# Fitting a nanobody to an acidic loop and a neighboring helix

A surface that mixes exposed charges with nonpolar patches poses a chemical problem: a binder must cover the patches without taking water from charged groups and leaving them unpaired. The target here, a DUF6894 domain-containing protein from an unclassified Rhizobium, presents an acidic loop, hydrophobic strand residues and a helix bearing both polar and nonpolar side chains. All structures and changes in binding described here come from a computational model, and none has been observed experimentally.

Target sequence: MPIYFLHIRHSDSVDEDLEGASFDTLDEATSNAAGALRELVAQNLRAARQIDIYGIEITDPTGAVVASVSVEDAVLRELYQKDR

Starting nanobody: QVQLVESGGGSVQAGGSLRLSCAASGNTSGILAMGWFRQAPGKEREGVAALLIFFNRTYYADSVKGRFTVSLDNAKNTVYLQMNSLKPEDTALYYCAAAERLRRRSLLSEEQYDYWGQGTQVTVSA

In silico complex, binder last:
């Protein structure tokens, strides 16, 4: 099973994922990242906190960026997909 | 700001089970990770298990893998450590810890965590 690293990007910093995790596919890693972003945004909104998270970058063991998920894609587009 | 209170410790015979709880209170909305640590008499404190909350990812020390399970109850802001097949070597003071950021450190490293509980004693008799 492939190992991916899911790093949380802020405006001026990154929470680096040194542990990584095994996923059956990159699509599963991407779905995990999107879910985490939705939870992070929801938790900050409930606490009335400023949201400084822009997205998650997914890297492989060589450090290459193989995918990214933005807050816009994970949160905003899901909320408005059914609008005309 | 964040207070952590462990409970569920006690005495049990080898082969038995215990479930530890760590209740988090205060400003808990920013917590990204929670960990369990233990310190046996005469030894340094070591990481046992960790949970990366929003990713539903768990990590374990080799010595407890397959026997211990960490889990989260979001509704109660409580993290559990289920300890099965306990051995005398598991005897220690167990601590809960929490972090608001990911540092360039292992999730089983003490330096990862900002907040610590007082500890709960687990004693496993032969």

Numbering is sequential along each chain rather than by an antibody scheme. At the start, the binder's CDR1 reaches target Q43 and I8, CDR2 spans the helix, strands and loop, and CDR3 follows target D15, E16 and E19. Every swap is made in the binder, and each step is compared with the incumbent, the best design so far.

## Step 1: S29H, G30D, L32M, R105M

In CDR1, S29 rests on target Q43, G30 grazes R49 and L32 contacts I8. In CDR3, R105 brushes target L18 and E19. Computed binding goes down sharply.

H29 adds contact with target A47, D30 forms a salt bridge with R49, M32 moves to L40 and M105 skims L18. Binder L102 loses its backbone hydrogen bond to target D15. A new ion pair evidently does not guarantee a better interface.

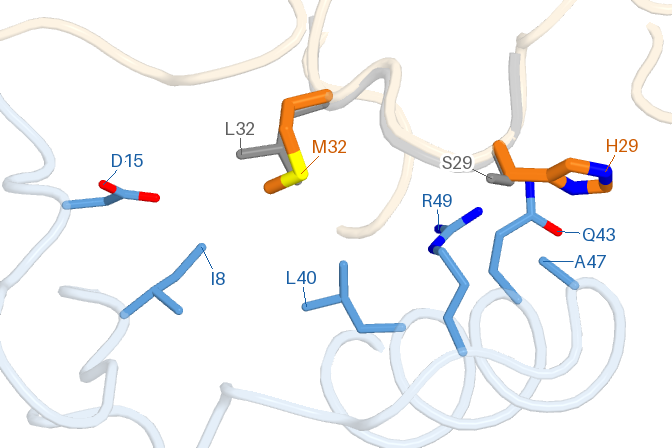
S29H and L32M near target I8, L40, Q43 and A47, with old side chains gray, new ones orange and target residues blue. Only one of the repeated predictions is pictured each time, with dashes for its possible hydrogen bonds; a bond that most other predictions lack is treated as absent in the text.

## Step 2: F54M, F55Y, L102N

F54 lies across target A36, E39, L40 and Q43. F55 sits among target L6, I8, A36 and I56, with a backbone hydrogen bond to N32, while L102 touches and hydrogen-bonds to target D15. The variant ranks far lower.

The model cannot place it reliably. Burying a tyrosine hydroxyl in the nonpolar pocket around F55 could be costly, but the other swaps may be responsible.

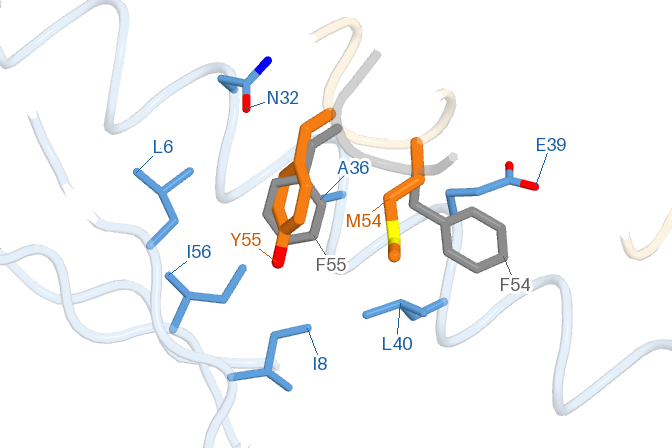
F55Y and F54M with target L6, I8, A36, L40 and I56.

## Step 3: L52G, L102N, E110P

Of these residues, only L102 has a steady target partner, D15. Predicted binding is much weaker.

Again no dependable pose emerges. L102N is shared with step 2 and is therefore a suspect, although glycine and proline could also alter the binder's backbone.

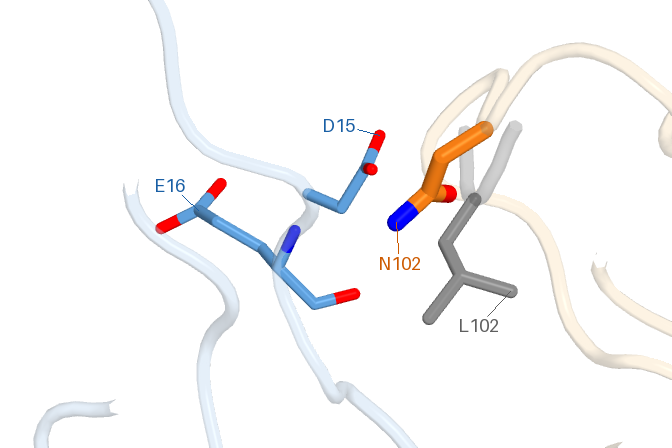
L102N beside target D15 and E16, with the variant laid onto the earlier design's pose.

## Step 4: S29V, R57I, R104I, L107N

S29 touches target Q43. R57 pairs with target D17, hydrogen-bonds to the G20 backbone and contacts A21. R104 pairs with target E16, and L107 holds E19 through packing and a backbone hydrogen bond. Computed binding is essentially unchanged, so the incumbent stays.

Both salt bridges disappear: I57 keeps only target A21, and I104 grazes L18. However, V29 extends to target A47 and R49, and N107 adds a hydrogen bond to E19. These gains may offset the losses, or the salt bridges may contribute little.

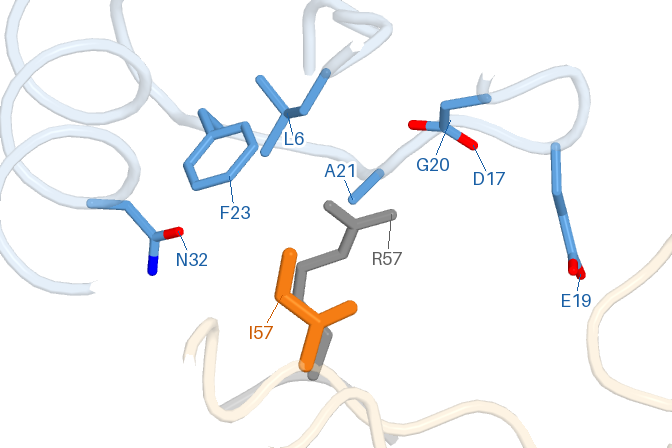
R57I near target D17, G20 and A21.

## Step 5: M34V, I53T, S106G

M34 and I53 have no persistent target contact, whereas S106 hydrogen-bonds to target E19. The variant ranks level with the incumbent and is not kept.

V34 and T53 remain out of contact, and G106 only brushes target E19. The serine's hydrogen bond appears dispensable, perhaps because water replaces it easily.

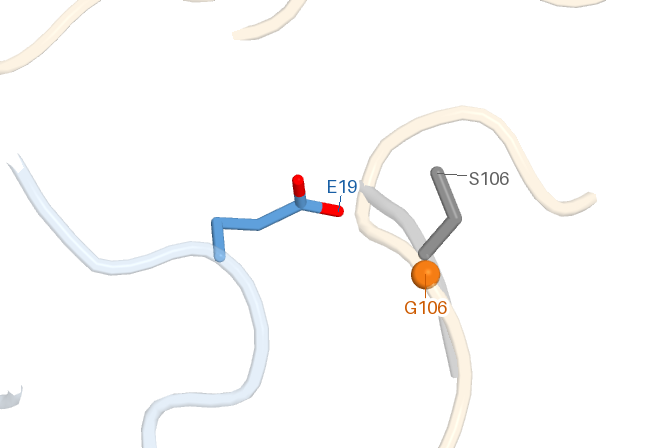
S106G beside target E19.

## Step 6: L52R

L52, in CDR2, makes no steady contact with the target. This swap is expected to enhance affinity, and the variant becomes the incumbent.

R52 lies against target D17, forms a salt bridge with it and hydrogen-bonds to the L6 backbone. Binder R57 gives up D17 and gains target F23, binder L32 reaches D15, and binder L102 pairs backbone to backbone with E16. Arginine probably suits this position because it is long enough to reach the target and can satisfy a carboxylate and a backbone carbonyl together.

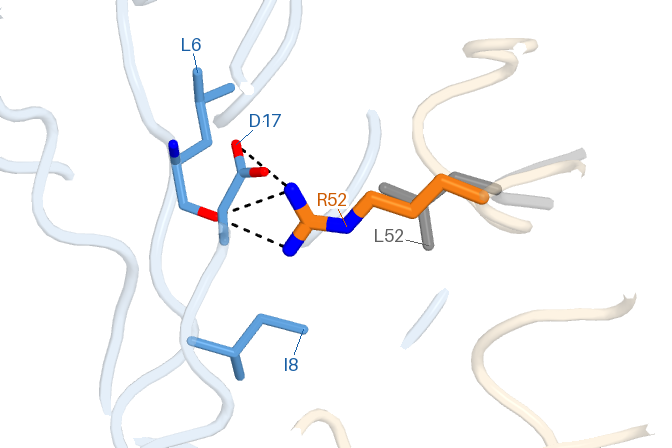
L52R with target L6, I8 and D17.

## Step 7: S106K

S106 hydrogen-bonds to target E19. With lysine there, predicted binding is about the same, and serine is retained.

K106 leans on target E19 without forming a salt bridge, and binder L102 loses its backbone pairing with E16. Placing opposite charges near each other does not ensure that they pair.

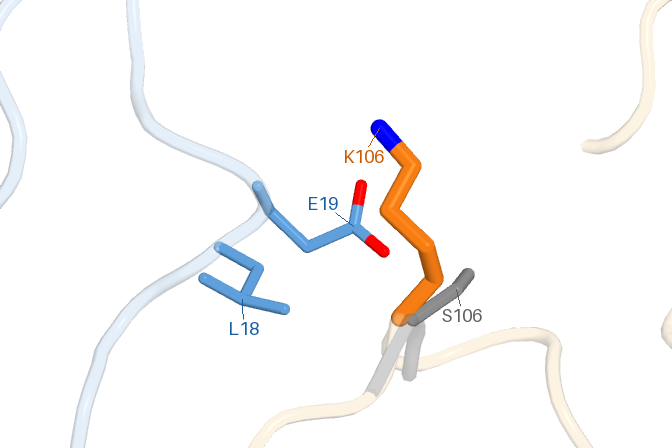
S106K near target L18 and E19.

## Step 8: R57Y

R57 now rests on target A21 and F23. The tyrosine variant is far inferior by the score.

Y57 keeps both contacts and hydrogen-bonds to target D17. Binder L102 loses its pairing with E16, but that cost little in step 7, so the contacts do not explain the drop. Since isoleucine was tolerated in step 4, before R52 arrived, the ring may simply fit poorly in this setting.

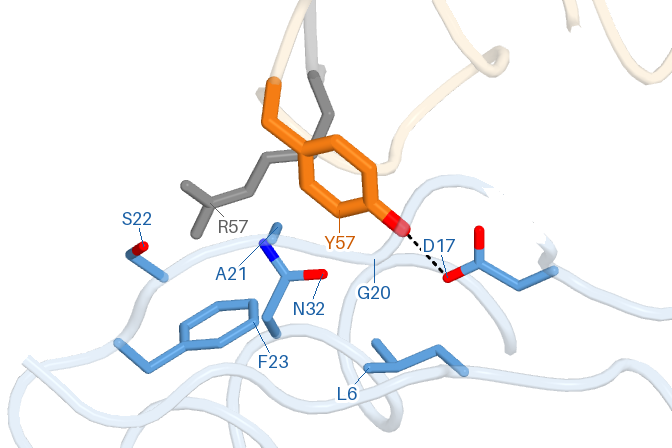
R57Y among target D17, A21 and F23.

## Step 9: S29E, F54N, L102M, R105F

S29 touches target Q43, F54 covers the target helix, L102 engages target D15 and E16, and R105 skims L18. Computed binding goes up, and all four swaps carry forward.

E29 lies against target R46, forms a salt bridge with it and makes backbone hydrogen bonds with Q43 and R49. N54 keeps target E39 and L40 and hydrogen-bonds to Q43. M102 retains only packing on target D15, and F105 still skims L18. Binder I31 gains a backbone hydrogen bond to target Q43, and R57 bonds to the S22 backbone, while binder Y59 loses its bond to G20. The polar network at the helix end plausibly helps, but no swap is isolated.

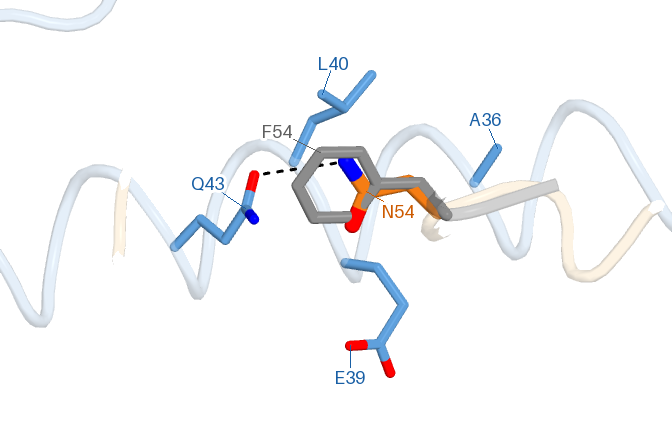
F54N against target A36, E39, L40 and Q43.

## Step 10: E29D, N54S, F105I

E29 engages target Q43, R46 and R49, N54 meets E39, L40 and Q43, and F105 lightly touches L18. These swaps are expected to reduce affinity greatly.

D29 preserves the salt bridge to target R46, and I105 still grazes L18. S54 packs on the helix, but positions 29, 31 and 54 all lose their hydrogen bonds to target Q43. Binder Y59 regains G20. The shorter side chains may supply the charge without the reach to support the surrounding network.

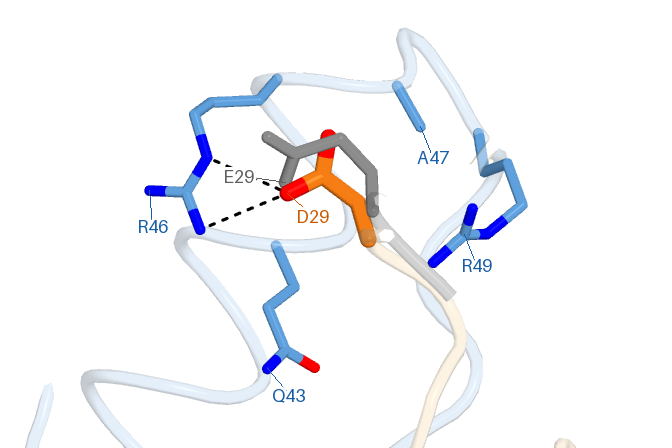
E29D near target Q43, R46 and R49.

## Step 11: I31H, M102Y, L107N

I31 makes a backbone hydrogen bond to target Q43, M102 rests on D15, and L107 holds E19. The variant ranks lower.

H31 keeps its bond, Y102 adds target I8, and N107 adds a hydrogen bond to E19. Yet binder R52 and R57 lose their bonds to the backbones of target L6 and S22. Local gains may come at the price of shifting CDR2.

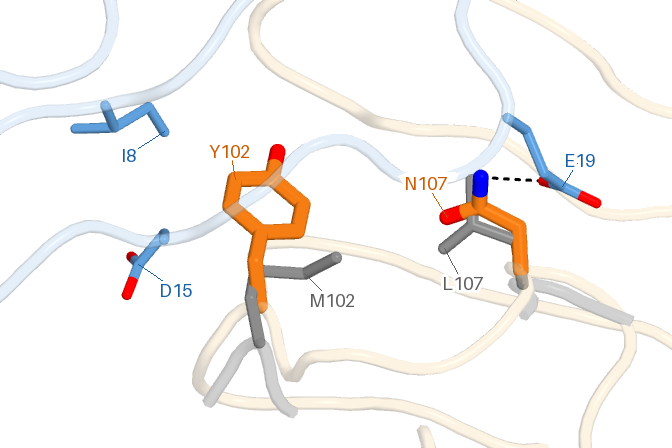
L107N and M102Y with target I8, D15 and E19.

## Step 12: L107P

L107 lies against target E19 and makes a backbone hydrogen bond to it. Predicted binding is far weaker with this swap.

No trustworthy pose is found. Proline lacks an amide hydrogen and restricts the backbone, which may conflict with the way this version of CDR3 meets target E19.

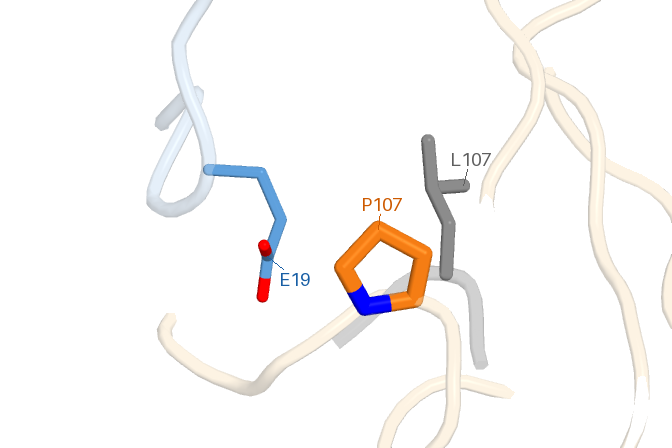
L107P beside target E19.

## Step 13: E29L, R104Q, F105Y

E29 pairs with target R46, R104 pairs with target E16, and F105 brushes L18. Computed binding goes down steeply.

L29 only grazes target Q43, A47 and R49. Q104 hydrogen-bonds to target E16 and touches L18, which Y105 also skims. Because removing R104 was tolerated within step 4, losing the E29 network is the likelier cause.

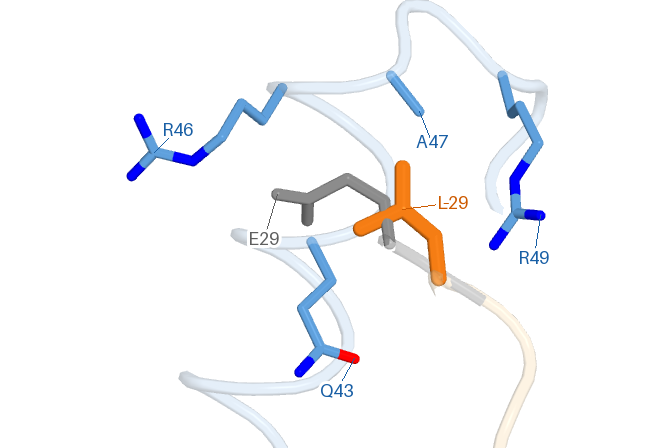
E29L near target Q43, R46, A47 and R49.

## Step 14: S106K, L107P, D114N

S106 and L107 both hydrogen-bond to target E19, while D114 has no steady target partner. The combination is superior by the score and becomes the incumbent.

K106 packs on target L18, P107 rests on E19, and N114 stays out of contact. Binder R101 now hydrogen-bonds to target H10 and S13, binder M102 leaves D15, and F105 pairs its backbone with target E16, L18 and E19. CDR3 appears to have rearranged. Alone, S106K was neutral on an earlier incumbent and L107P was very costly, so the benefit probably depends on the combination, possibly including D114N.

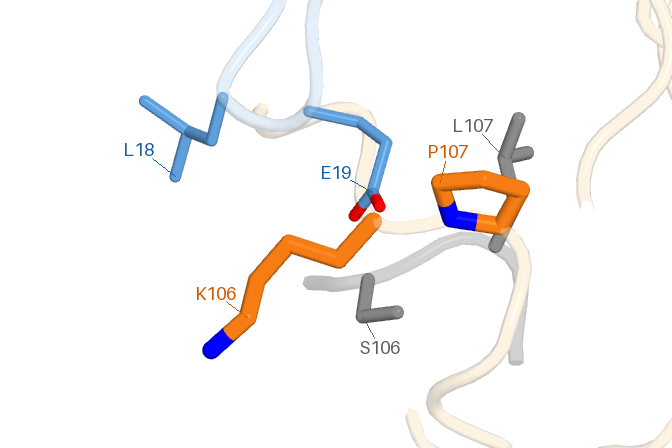
S106K and L107P with target L18 and E19.

## Step 15: E29S, R52L, N54F, F105R

These swaps restore starting residues. E29 pairs with target R46, R52 holds target L6 and D17, N54 touches E39 and L40, and F105 runs along the acidic loop. The variant ranks much lower.

S29 keeps only a backbone hydrogen bond to target Q43, L52 loses contact, and F54 covers more of the helix. R105 takes over target L6 and D17 but retains backbone pairing only with E16. Binder I31 and R57 also lose hydrogen bonds. Supplying arginine from another position apparently cannot make up for these combined losses.

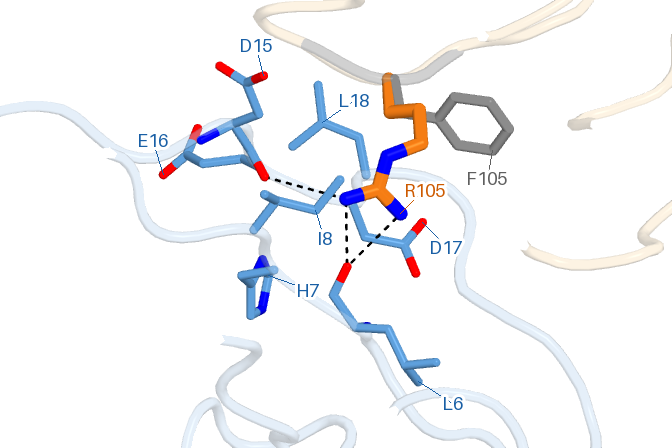
F105R near target L6, E16, D17 and L18.

## Step 16: E29K, G30K, L32I, Y59E

E29 pairs with target R46, G30 grazes R49, L32 now touches L40, and Y59 rests on target E19. A large reduction in affinity is predicted.

The model finds no reliable pose. Repulsion is a reasonable inference, since the swaps put lysines near target R46 and R49 and a glutamate near target E19.

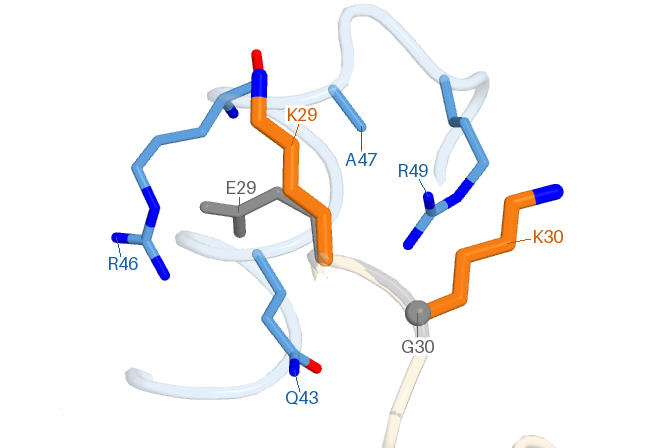
E29K and G30K near target Q43, R46 and R49, with the variant laid onto the earlier design's pose.

## What the target wants from a binder

The best design is that of step 14, carrying S29E, L52R, F54N, L102M, R105F, S106K, L107P and D114N. It ranks far higher than the start, and its interface is modelled with confidence.

Final nanobody: QVQLVESGGGSVQAGGSLRLSCAASGNTEGILAMGWFRQAPGKEREGVAALRINFNRTYYADSVKGRFTVSLDNAKNTVYLQMNSLKPEDTALYYCAAAERMRRFKPLSEEQYNYWGQGTQVTVSA

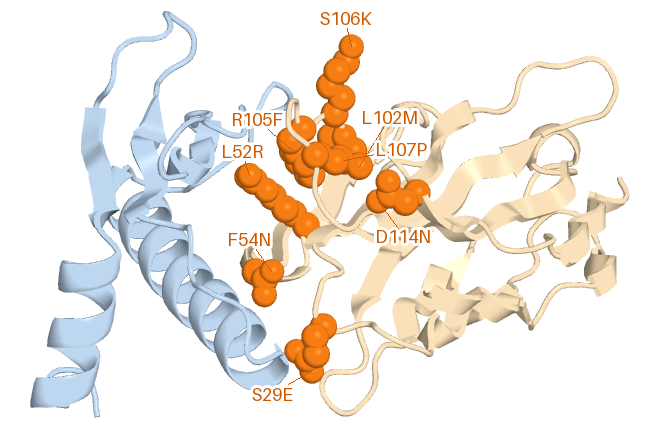
The final complex, with the target pale blue, the binder pale orange and side chains that differ from the start as orange spheres.

The predictions favor matching charge to each region. Arginine at binder position 52, the only improvement traced to a single swap, serves target D17 and the L6 backbone. Binder R101 and R103 pair with target D15, and R104 with E16. At the helix end, the preferred design has glutamate at position 29 reaching target R46, with backbone hydrogen bonds from E29 and I31 holding Q43.

Between these regions, the favored designs all keep F55 in the nonpolar pocket of target L6, I8, A36 and I56, whereas position 54 can be small and polar. Along the acidic loop, the model favors backbone pairing by binder R103 and F105, with K106 and P107 packing on target L18 and E19.

The predictions argue against tyrosine at position 57 and against proline at 107 without its accompanying swaps. Less certainly, because these swaps came in groups, they disfavor asparagine at 102, shortening or removing the acid at 29, and placing like charges face to face.